Scientist: The target is acylphosphatase from Lactobacillaceae: MLNYLILVSGRVQGVGFRYFTWQLAKDAGLMGTVRNLDDGRVEIVAQGPAKALRQFLFSIKAGPSPYAKVTKVQVKEQNLADFSSFEITN

The starting nanobody, numbered sequentially along its chain, is: EVQLVESGGGLVQPGGSLRLSCAASGRTDSVYTMAWFRQAPGQEREFVAGIILIFGNTLYADSVRGRFTNSRDNSKNTLYLQMNSLRAEDTAVYYCAAGRSFDYPLSFRASDLDYWGQGTLVTVSS

Folding the sequences together gives this model.
Amino acid sequence: MLNYLILVSGRVQGVGFRYFTWQLAKDAGLMGTVRNLDDGRVEIVAQGPAKALRQFLFSIKAGPSPYAKVTKVQVKEQNLADFSSFEITN
Amino acid sequence: EVQLVESGGGLVQPGGSLRLSCAASGRTDSVYTMAWFRQAPGQEREFVAGIILIFGNTLYADSVRGRFTNSRDNSKNTLYLQMNSLRAEDTAVYYCAAGRSFDYPLSFRASDLDYWGQGTLVTVSS
């Protein structure tokens, strides 16, 4: 079980990116959150098995469509947290 | 919880080749980057080559581009550095390093790497 803070830069707000992230996380059995940041980035906290997280990160980098463009991904491991679901939090 | 063991260093003449190996063990599932750094006597440790494991992107220092090649064997959790056309200035202790965080596009700073091997000496001398 690992926990990653993931910061995604690019054309990622207002393009369905949070919904894409939520669906991908649920399908992978990951817990955590996704939200828009005031600086235009998307913040994801994802917790789960290492293999699921690696596959999740690959899909996040690829993005959901030609209109969502990921230009930077920053990933940092965090301590495990108490989650019961994966939620969009704003 | 990740251990890195380098091997393959030695004495070689200018123009020769060596292949370094870095075997990773322990909780390697949490390793997203691996890199080679080197340190010559009286010098700061410098970046040589690195890779983001899940994306396959590689980066090389300008001083080694075209002469050194990273490759890996995922089945053995091993990173290789093929060093060709060696020069006296390549003499250094070579360190393998691994990180649990990364930026894409890729940059490598020693301070961002979480795990380090003990190093293997490469001497290029006639």
């Amino acid at each position: 079980m690992l926990n990653y803070l993931i910061l995604v830069s690019g054309r990622v707000q207002g393009v369905g990116f949070r919904y894409f992230t939520w669906q991908l996380a649920k399908d992978a059995g990951l817990m955590g959150t996704v939200r828009n940041l005031d600086d235009g980035r998307v913040e994801i906290v994802a917790q789960g098995p290492a293999k699921a997280l690696r596959q999740f990160l690959f899909s996040i980098k690829a993005g959901p469509s030609p209109y969502a463009k990921v230009t930077k991904v920053q990933v940092k491991e965090q301590n495990l947290a108490d989650f019961s679901s994966f939620e969009i939090t704003n | 919880e990740v251990q890195l063991v380098e091997s393959g260093g030695g004495l070689v003449q200018p123009g020769g080749s060596l292949r370094l190996s870095c075997a990773a063990s322990g909780r390697t599932d949490s390793v997203y980057t691996m890199a080679w750094f080197r340190q010559a006597p009286g010098q700061e440790r410098e970046f040589v080559a690195g890779i983001i494991l899940i994306f396959g992107n590689t980066l090389y220092a300008d001083s080694v581009r075209g002469r050194f090649t990273n490759s890996r064997d995922n089945s053995k959790n091993t990173l290789y550095l093929q060093m060709n056309s060696l020069r006296a200035e390549d003499t250094a202790v070579y360190y393998c390093a691994a990180g649990r965080s990364f930026d894409y596009p890729l940059s490598f700073r020693a301070s961002d790497l979480d795990y380090w091997g003990q190093g293997t000496l490469v001497t290029v001398s006639s």

Colleague: Every structure and outcome discussed here is computed, not measured.

Scientist: What does R100Q do in the binder's CDR3?

Colleague: It gives a predicted loss. Glutamine removes a positive charge, but neither version has a reliable placement on the target, so no contact explains the result.

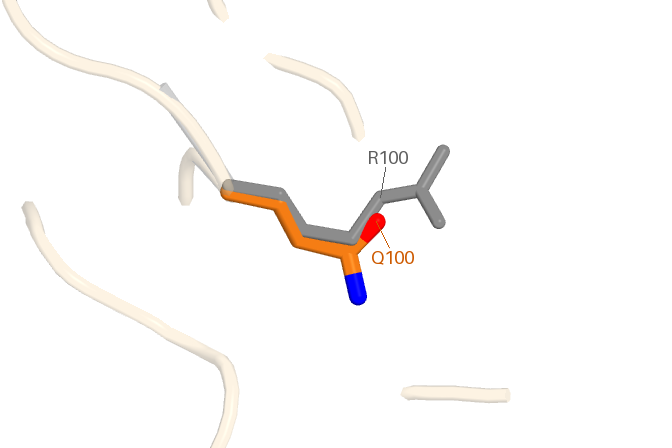
R100Q with the old binder overlaid on the new pose and no target residue close enough to draw; close-ups show old side chains in gray, new in orange and target residues in blue. Only one of the repeated predictions is pictured each time, with dashes for its possible hydrogen bonds; the text follows the consensus of the predictions, so the two can differ.

Scientist: And F102L, in the same loop?

Colleague: The calculation disfavors it. An aromatic ring becomes a smaller, branched side chain, and the binding mode stays uncertain.

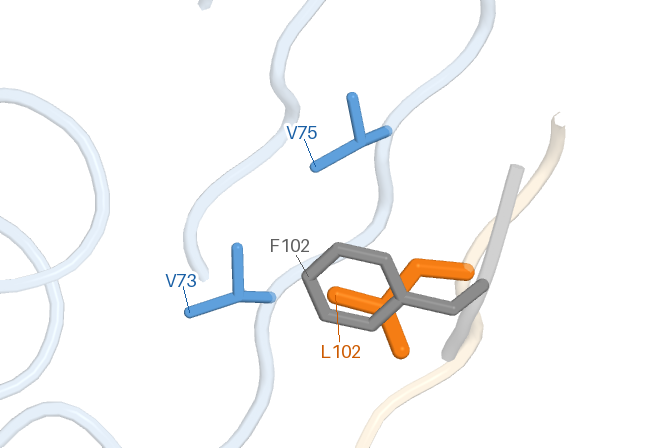
F102L with target V73 and V75.

Scientist: What about D29G in CDR1 with F102W?

Colleague: That pair is a predicted loss. Glycine removes a charge and frees the backbone, while tryptophan adds bulk. Without a dependable pose, their effects cannot be traced.

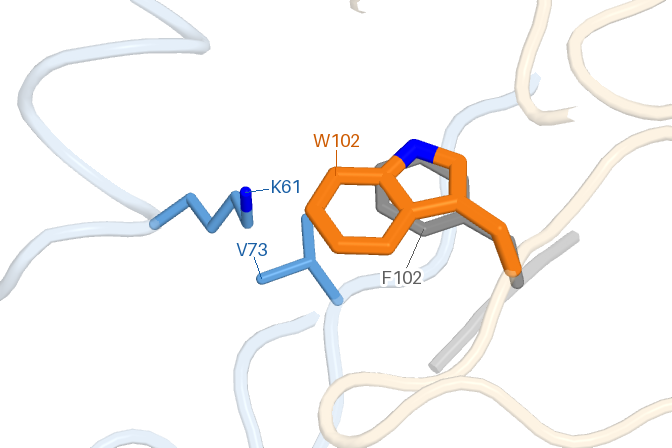
F102W with target K61 and V73, the old binder overlaid on the new pose.

Scientist: How does R27L in CDR1 fare?

Colleague: It is disfavored. Trading a positive charge for a hydrophobic side chain leaves the placement unresolved.

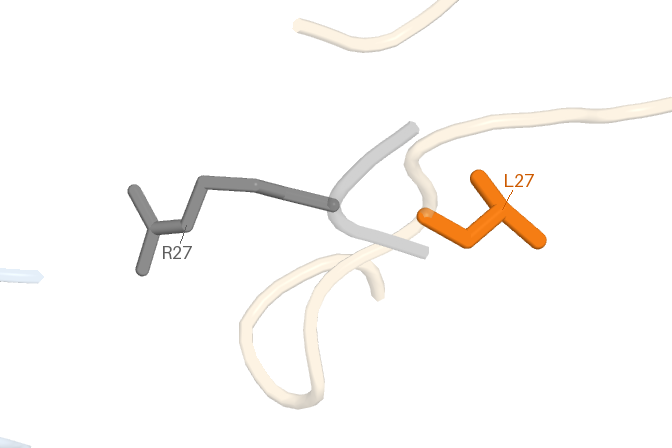
R27L with the old binder overlaid on the new pose and no target residue within drawing range.

Scientist: Suppose T28N in CDR1 comes with R100D.

Colleague: A loss is predicted. One substitution stays polar and the other reverses a charge, but there is no trustworthy interface to interpret.

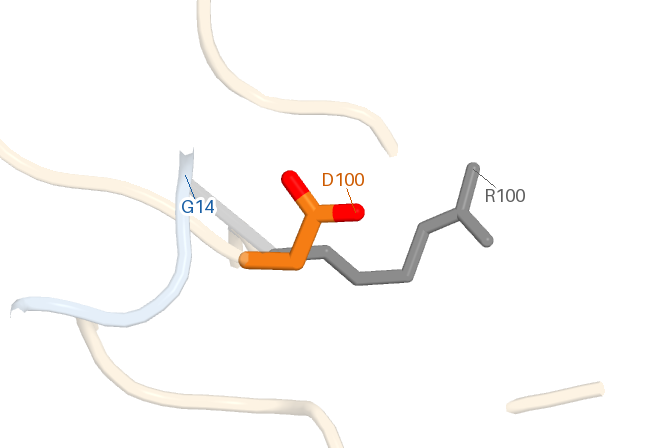
R100D with target G14, the old binder overlaid on the new pose.

Scientist: What of F55Y in CDR2 with D103R in CDR3?

Colleague: The calculation disfavors this step. Adding a hydroxyl and turning a negative charge positive does not settle where the binder sits.

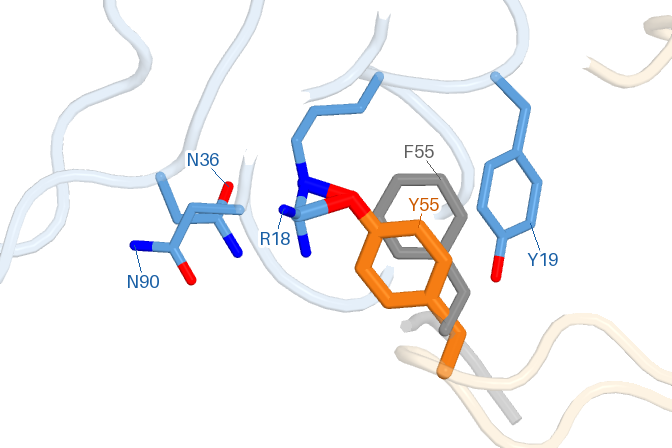
F55Y with target R18, Y19, N36 and N90, the old binder overlaid on the new pose.

Scientist: What happens with Y32F in CDR1?

Colleague: The prediction is essentially unchanged. The hydroxyl goes, the ring stays, and the pose remains uncertain. The starting design is still the parent sequence.

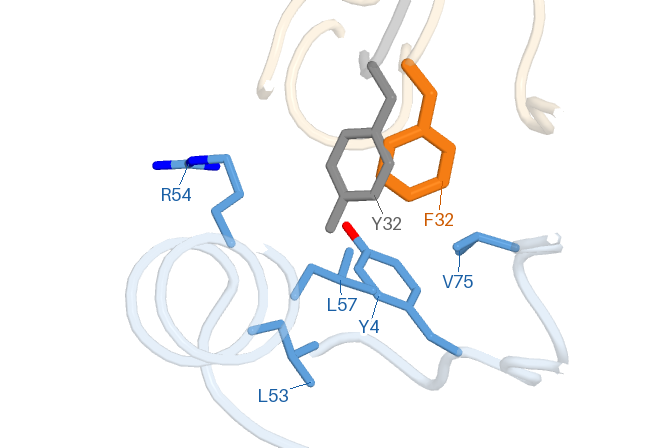
Y32F with target Y4, L53, R54, L57 and V75.

Scientist: And F102L combined with Y104V?

Colleague: Together they bring a predicted loss. CDR3 gives up two aromatic rings, with no credible contacts to say why that matters.

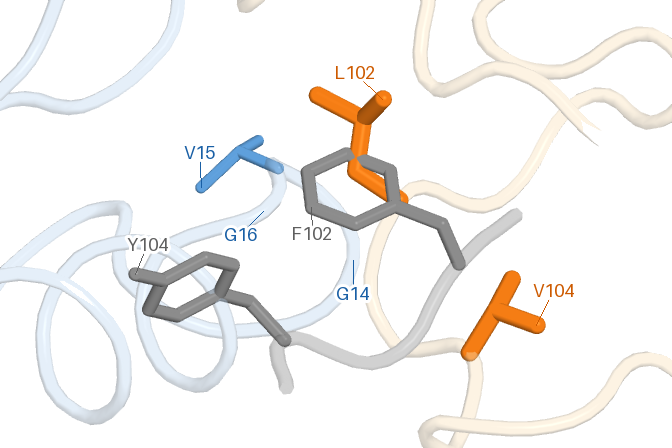
F102L and Y104V with target G14, V15 and G16, the old binder overlaid on the new pose.

Scientist: What does Y32L do?

Colleague: It produces a large predicted gain and becomes the parent sequence. A well-defined pose now appears, with binder L32 resting against Y4 and V75 on the target's strands. Since phenylalanine made no difference here, losing the hydroxyl seems insufficient. Leucine's smaller, branched shape probably fits this hydrophobic patch more readily than a flat ring.

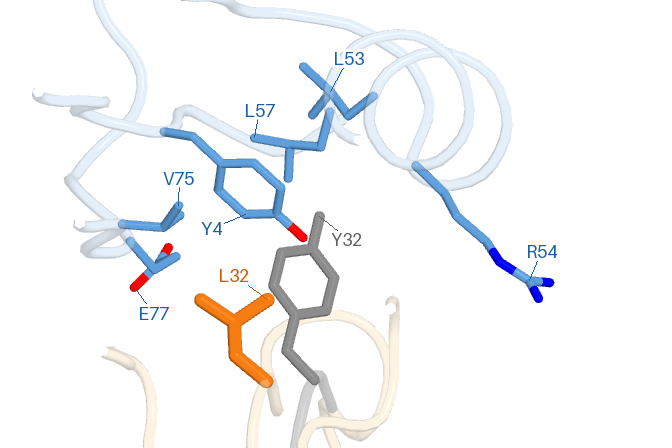
Y32L with target Y4, L53, R54, L57, V75 and E77.

Scientist: From that parent sequence, what about R100K with Y104G?

Colleague: The predicted loss is large, and the pose becomes unreliable again. In the parent, binder R100 makes a salt bridge and a backbone-to-backbone hydrogen bond with target E77. Binder Y104 pairs its backbone with target V73 and leans on K61 in the helix. CDR3 thus lies along a target strand, much like an extra strand of the sheet. Glycine removes the ring and loosens the backbone, while lysine changes the charged group's reach and shape. Either could unsettle that arrangement.

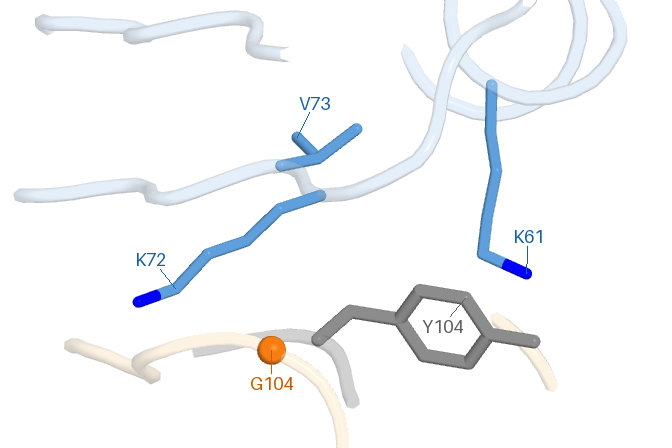
Y104G with target K61, K72 and V73.

Scientist: How about I54L in CDR2 with L106P in CDR3?

Colleague: The calculation strongly favors the pair, and both enter the parent sequence. Binder I54 lay against R54 and L57 on the target helix. Binder L54 instead touches target Y4 and R54, and its backbone hydrogen-bonds to that arginine. Moving the side chain's branch point may let it nestle between helix and sheet.

Binder position 106 has no lasting target contact before or after, and neighboring P105 loses its contact with target K72. The new proline could help by stiffening CDR3, so neither substitution can take sole credit.

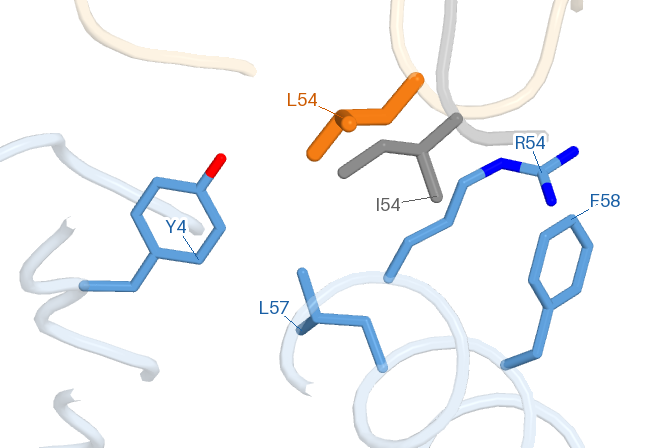
I54L with target Y4, R54, L57 and F58.

Scientist: What comes of L32Q with D103V?

Colleague: A predicted loss. Binder Q32 hydrogen-bonds to target Y4 where leucine packed against it, and position 103 moves its contact from target K72 to Q74. Binder P105 regains target K72, but the network around target E77 weakens. Binder R27 loses its salt bridge there, S30 loses its contact, and R100 gains packing but loses its backbone hydrogen bond. The new polar bond may be poor compensation for hydrophobic packing, though the valine could also be responsible.

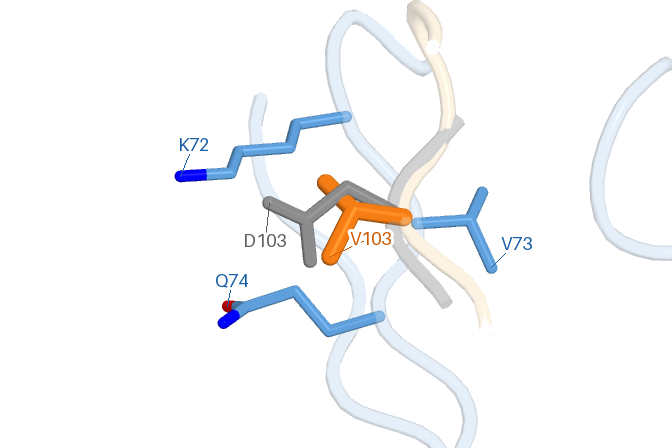
D103V with target K72, V73 and Q74.

Scientist: And S30V with L32Y, both in CDR1?

Colleague: That step is disfavored, and the pose shifts. Binder position 30 leaves target E77 for L2, while Y32 reaches target R54 and L57 as well as Y4. Binder D29 gains a hydrogen bond from its backbone to target R54, S101 gains one to the backbone of target E77, and P105 touches target K72.

However, E77 loses both its salt bridge with binder R27 and its backbone pairing with R100. Tyrosine can evidently be accommodated in this background, but its bulk, or the valine, may push the loops out of their preferred alignment. Extra contacts need not make a better design.

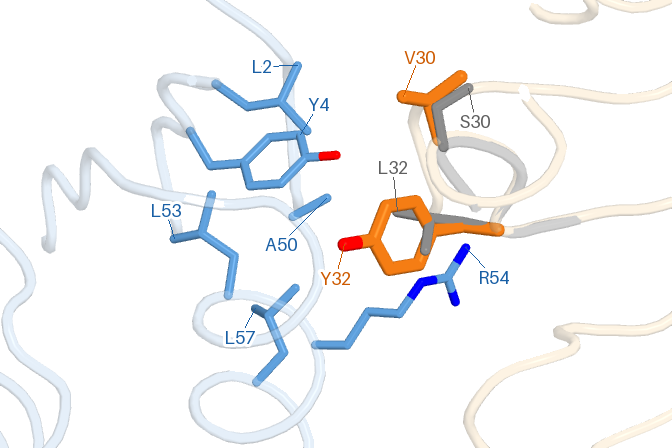
L32Y and S30V with target L2, Y4, A50, L53, R54 and L57, the old binder overlaid on the new pose.

Scientist: What does F55L do in CDR2?

Colleague: It is about neutral in the calculation, so the parent sequence keeps phenylalanine. Binder F55 covers L57, F58 and K61 on the target helix, and leucine retains the latter two. That suggests a hydrophobic side chain serves here without needing to be aromatic.

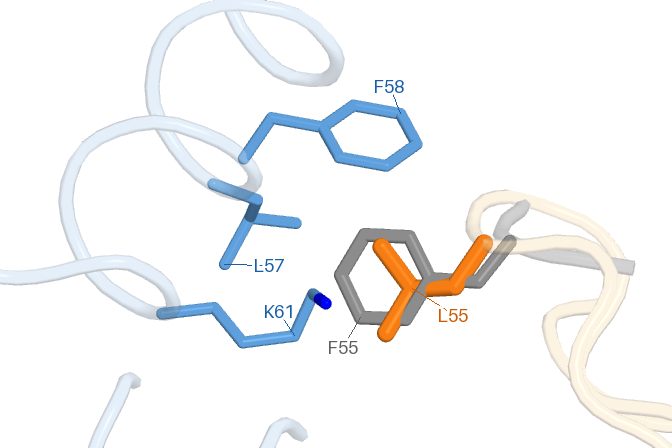
F55L with target L57, F58 and K61.

Scientist: What about R27Y with D29V?

Colleague: No real change is predicted, and neither is kept. Binder position 27 gives up its salt bridge with target E77, and the tyrosine only grazes target L2. At binder position 29, valine packs against L2, which aspartate merely brushed. The hydrophobic contact may offset the lost charge pair, or both may matter little.

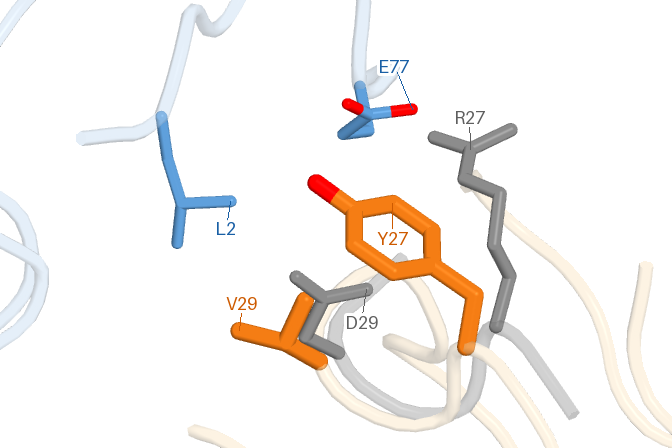
R27Y and D29V with target L2 and E77.

Scientist: How do S101K and Y104P fare in CDR3?

Colleague: They give a large predicted loss, with no dependable pose left. Binder S101 sat against target K76, so lysine could bring like charges together. Proline at 104 removes the ring that met target K61 and lacks the backbone NH used in strand pairing, which could disrupt the link to target V73. Every replacement of Y104 has accompanied a loss, though always alongside another substitution.

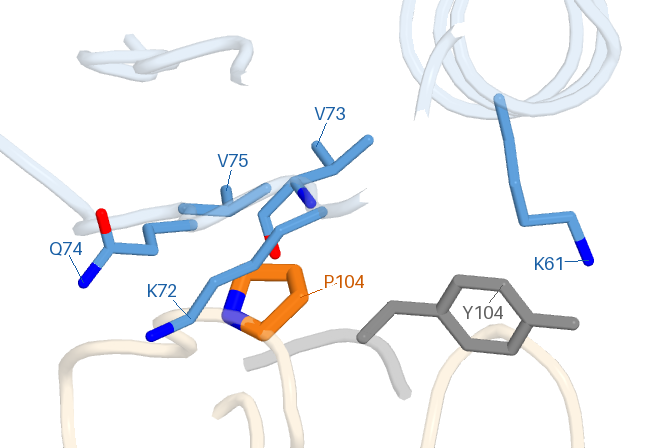
Y104P with target K61, K72, V73, Q74 and V75, the variant overlaid on the earlier design's pose.

Scientist: And R100G with D103W?

Colleague: The calculation strongly disfavors them. Binder G100 keeps the backbone hydrogen bond to target E77 but cannot form the salt bridge. W103 contacts target Q74, whereas aspartate lay against K72. Losing the charge pair is a plausible cause, although removing the binder's aspartate from beside a target lysine may also cost something.

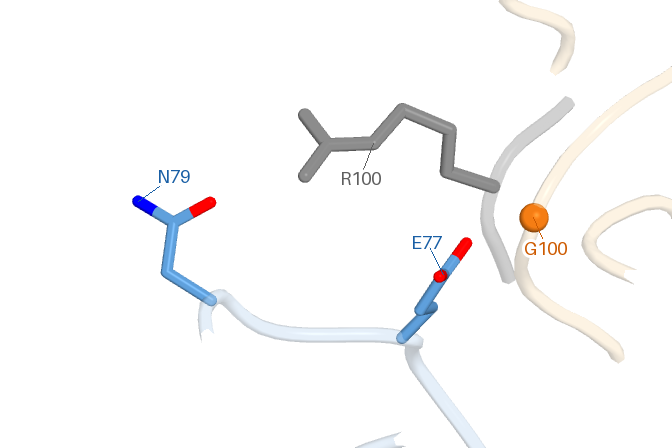
R100G with target E77 and N79.

Scientist: What happens with L54F and R100K?

Colleague: A large loss is predicted. Binder F54 adds target L57 to the contacts with Y4 and R54, but the backbone hydrogen bond to R54 disappears. Binder K100 keeps its backbone pairing with target E77 yet forms no salt bridge, and S30 also loses touch with E77. Positive charge alone may not replace arginine's longer reach and broad hydrogen-bonding group, though the bulkier ring at 54 could share the blame.

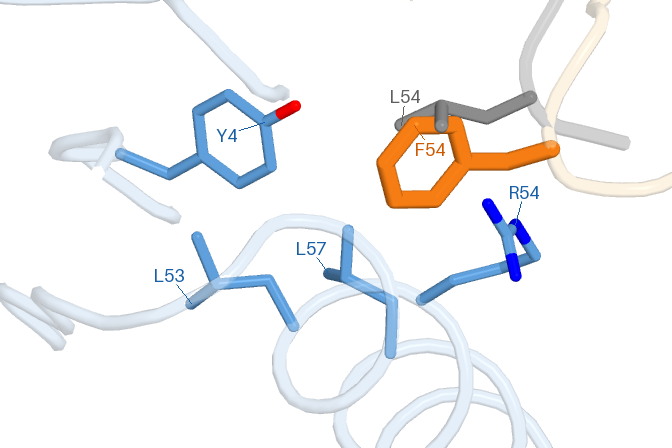
L54F with target Y4, L53, R54 and L57.

Scientist: What about S30K in CDR1 with S107N in CDR3?

Colleague: This is a predicted gain, and both substitutions are kept. Binder S30 simply lay against target E77. Lysine preserves that contact and adds a salt bridge, while binder R27 loses its own, so E77 exchanges one partner for another. Binder position 107 makes no persistent target contact as either residue. A better-placed positive charge is a reasonable explanation, but an indirect effect of the asparagine cannot be excluded.

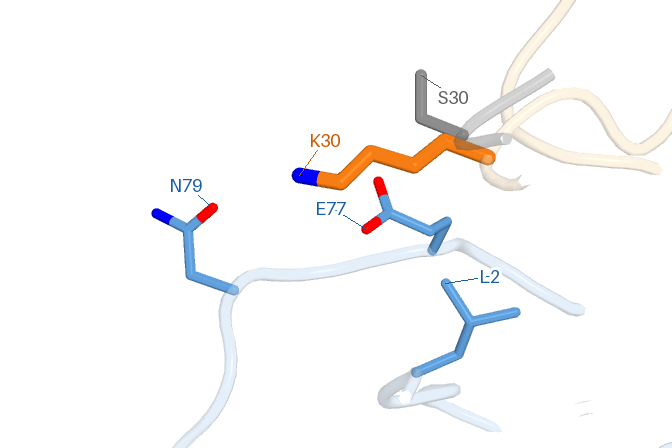
S30K with target L2, E77 and N79.

Scientist: Which design is best overall?

Colleague: The one carrying S30K, Y32L, I54L, L106P and S107N. It shows a large predicted gain over the start and has a confidently modelled interface.

Its sequence is: EVQLVESGGGLVQPGGSLRLSCAASGRTDKVLTMAWFRQAPGQEREFVAGIILLFGNTLYADSVRGRFTNSRDNSKNTLYLQMNSLRAEDTAVYYCAAGRSFDYPPNFRASDLDYWGQGTLVTVSS

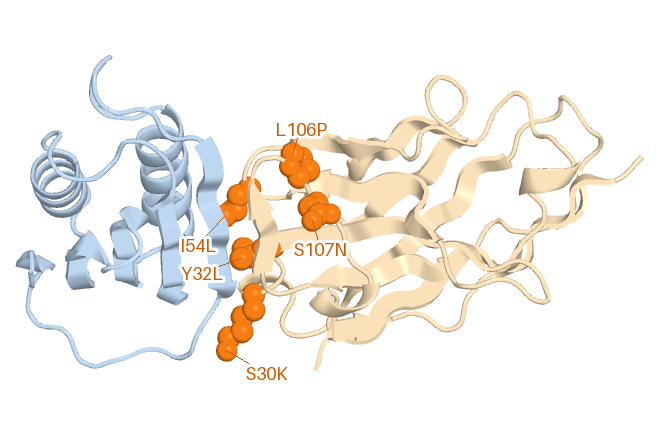
The whole final complex, with the target pale blue, the binder pale orange and side chains that differ from the start as orange spheres.

Scientist: So what does this target want from a binder?

Colleague: The predictions favor a CDR3 that runs along the target's strand, with binder R100, F102 and Y104 pairing their backbones with target E77, V75 and V73. Binder F102 also packs against V75, Y104 reaches target K61, and the small S101 sits beside target K76. Target E77 is best served by arginine at binder position 100 and lysine at 30.

Between the target's sheet and helix, the predictions favor leucines at binder positions 32 and 54, both against target Y4, with the latter also holding target R54. Binder position 55 suits phenylalanine or leucine against target F58 and K61.

They argue against a ring or glutamine at binder position 32, a ring at 54, replacing R100, and glycine or proline at 104. Most of those warnings come from paired substitutions, so the clearest single preference is leucine at 32.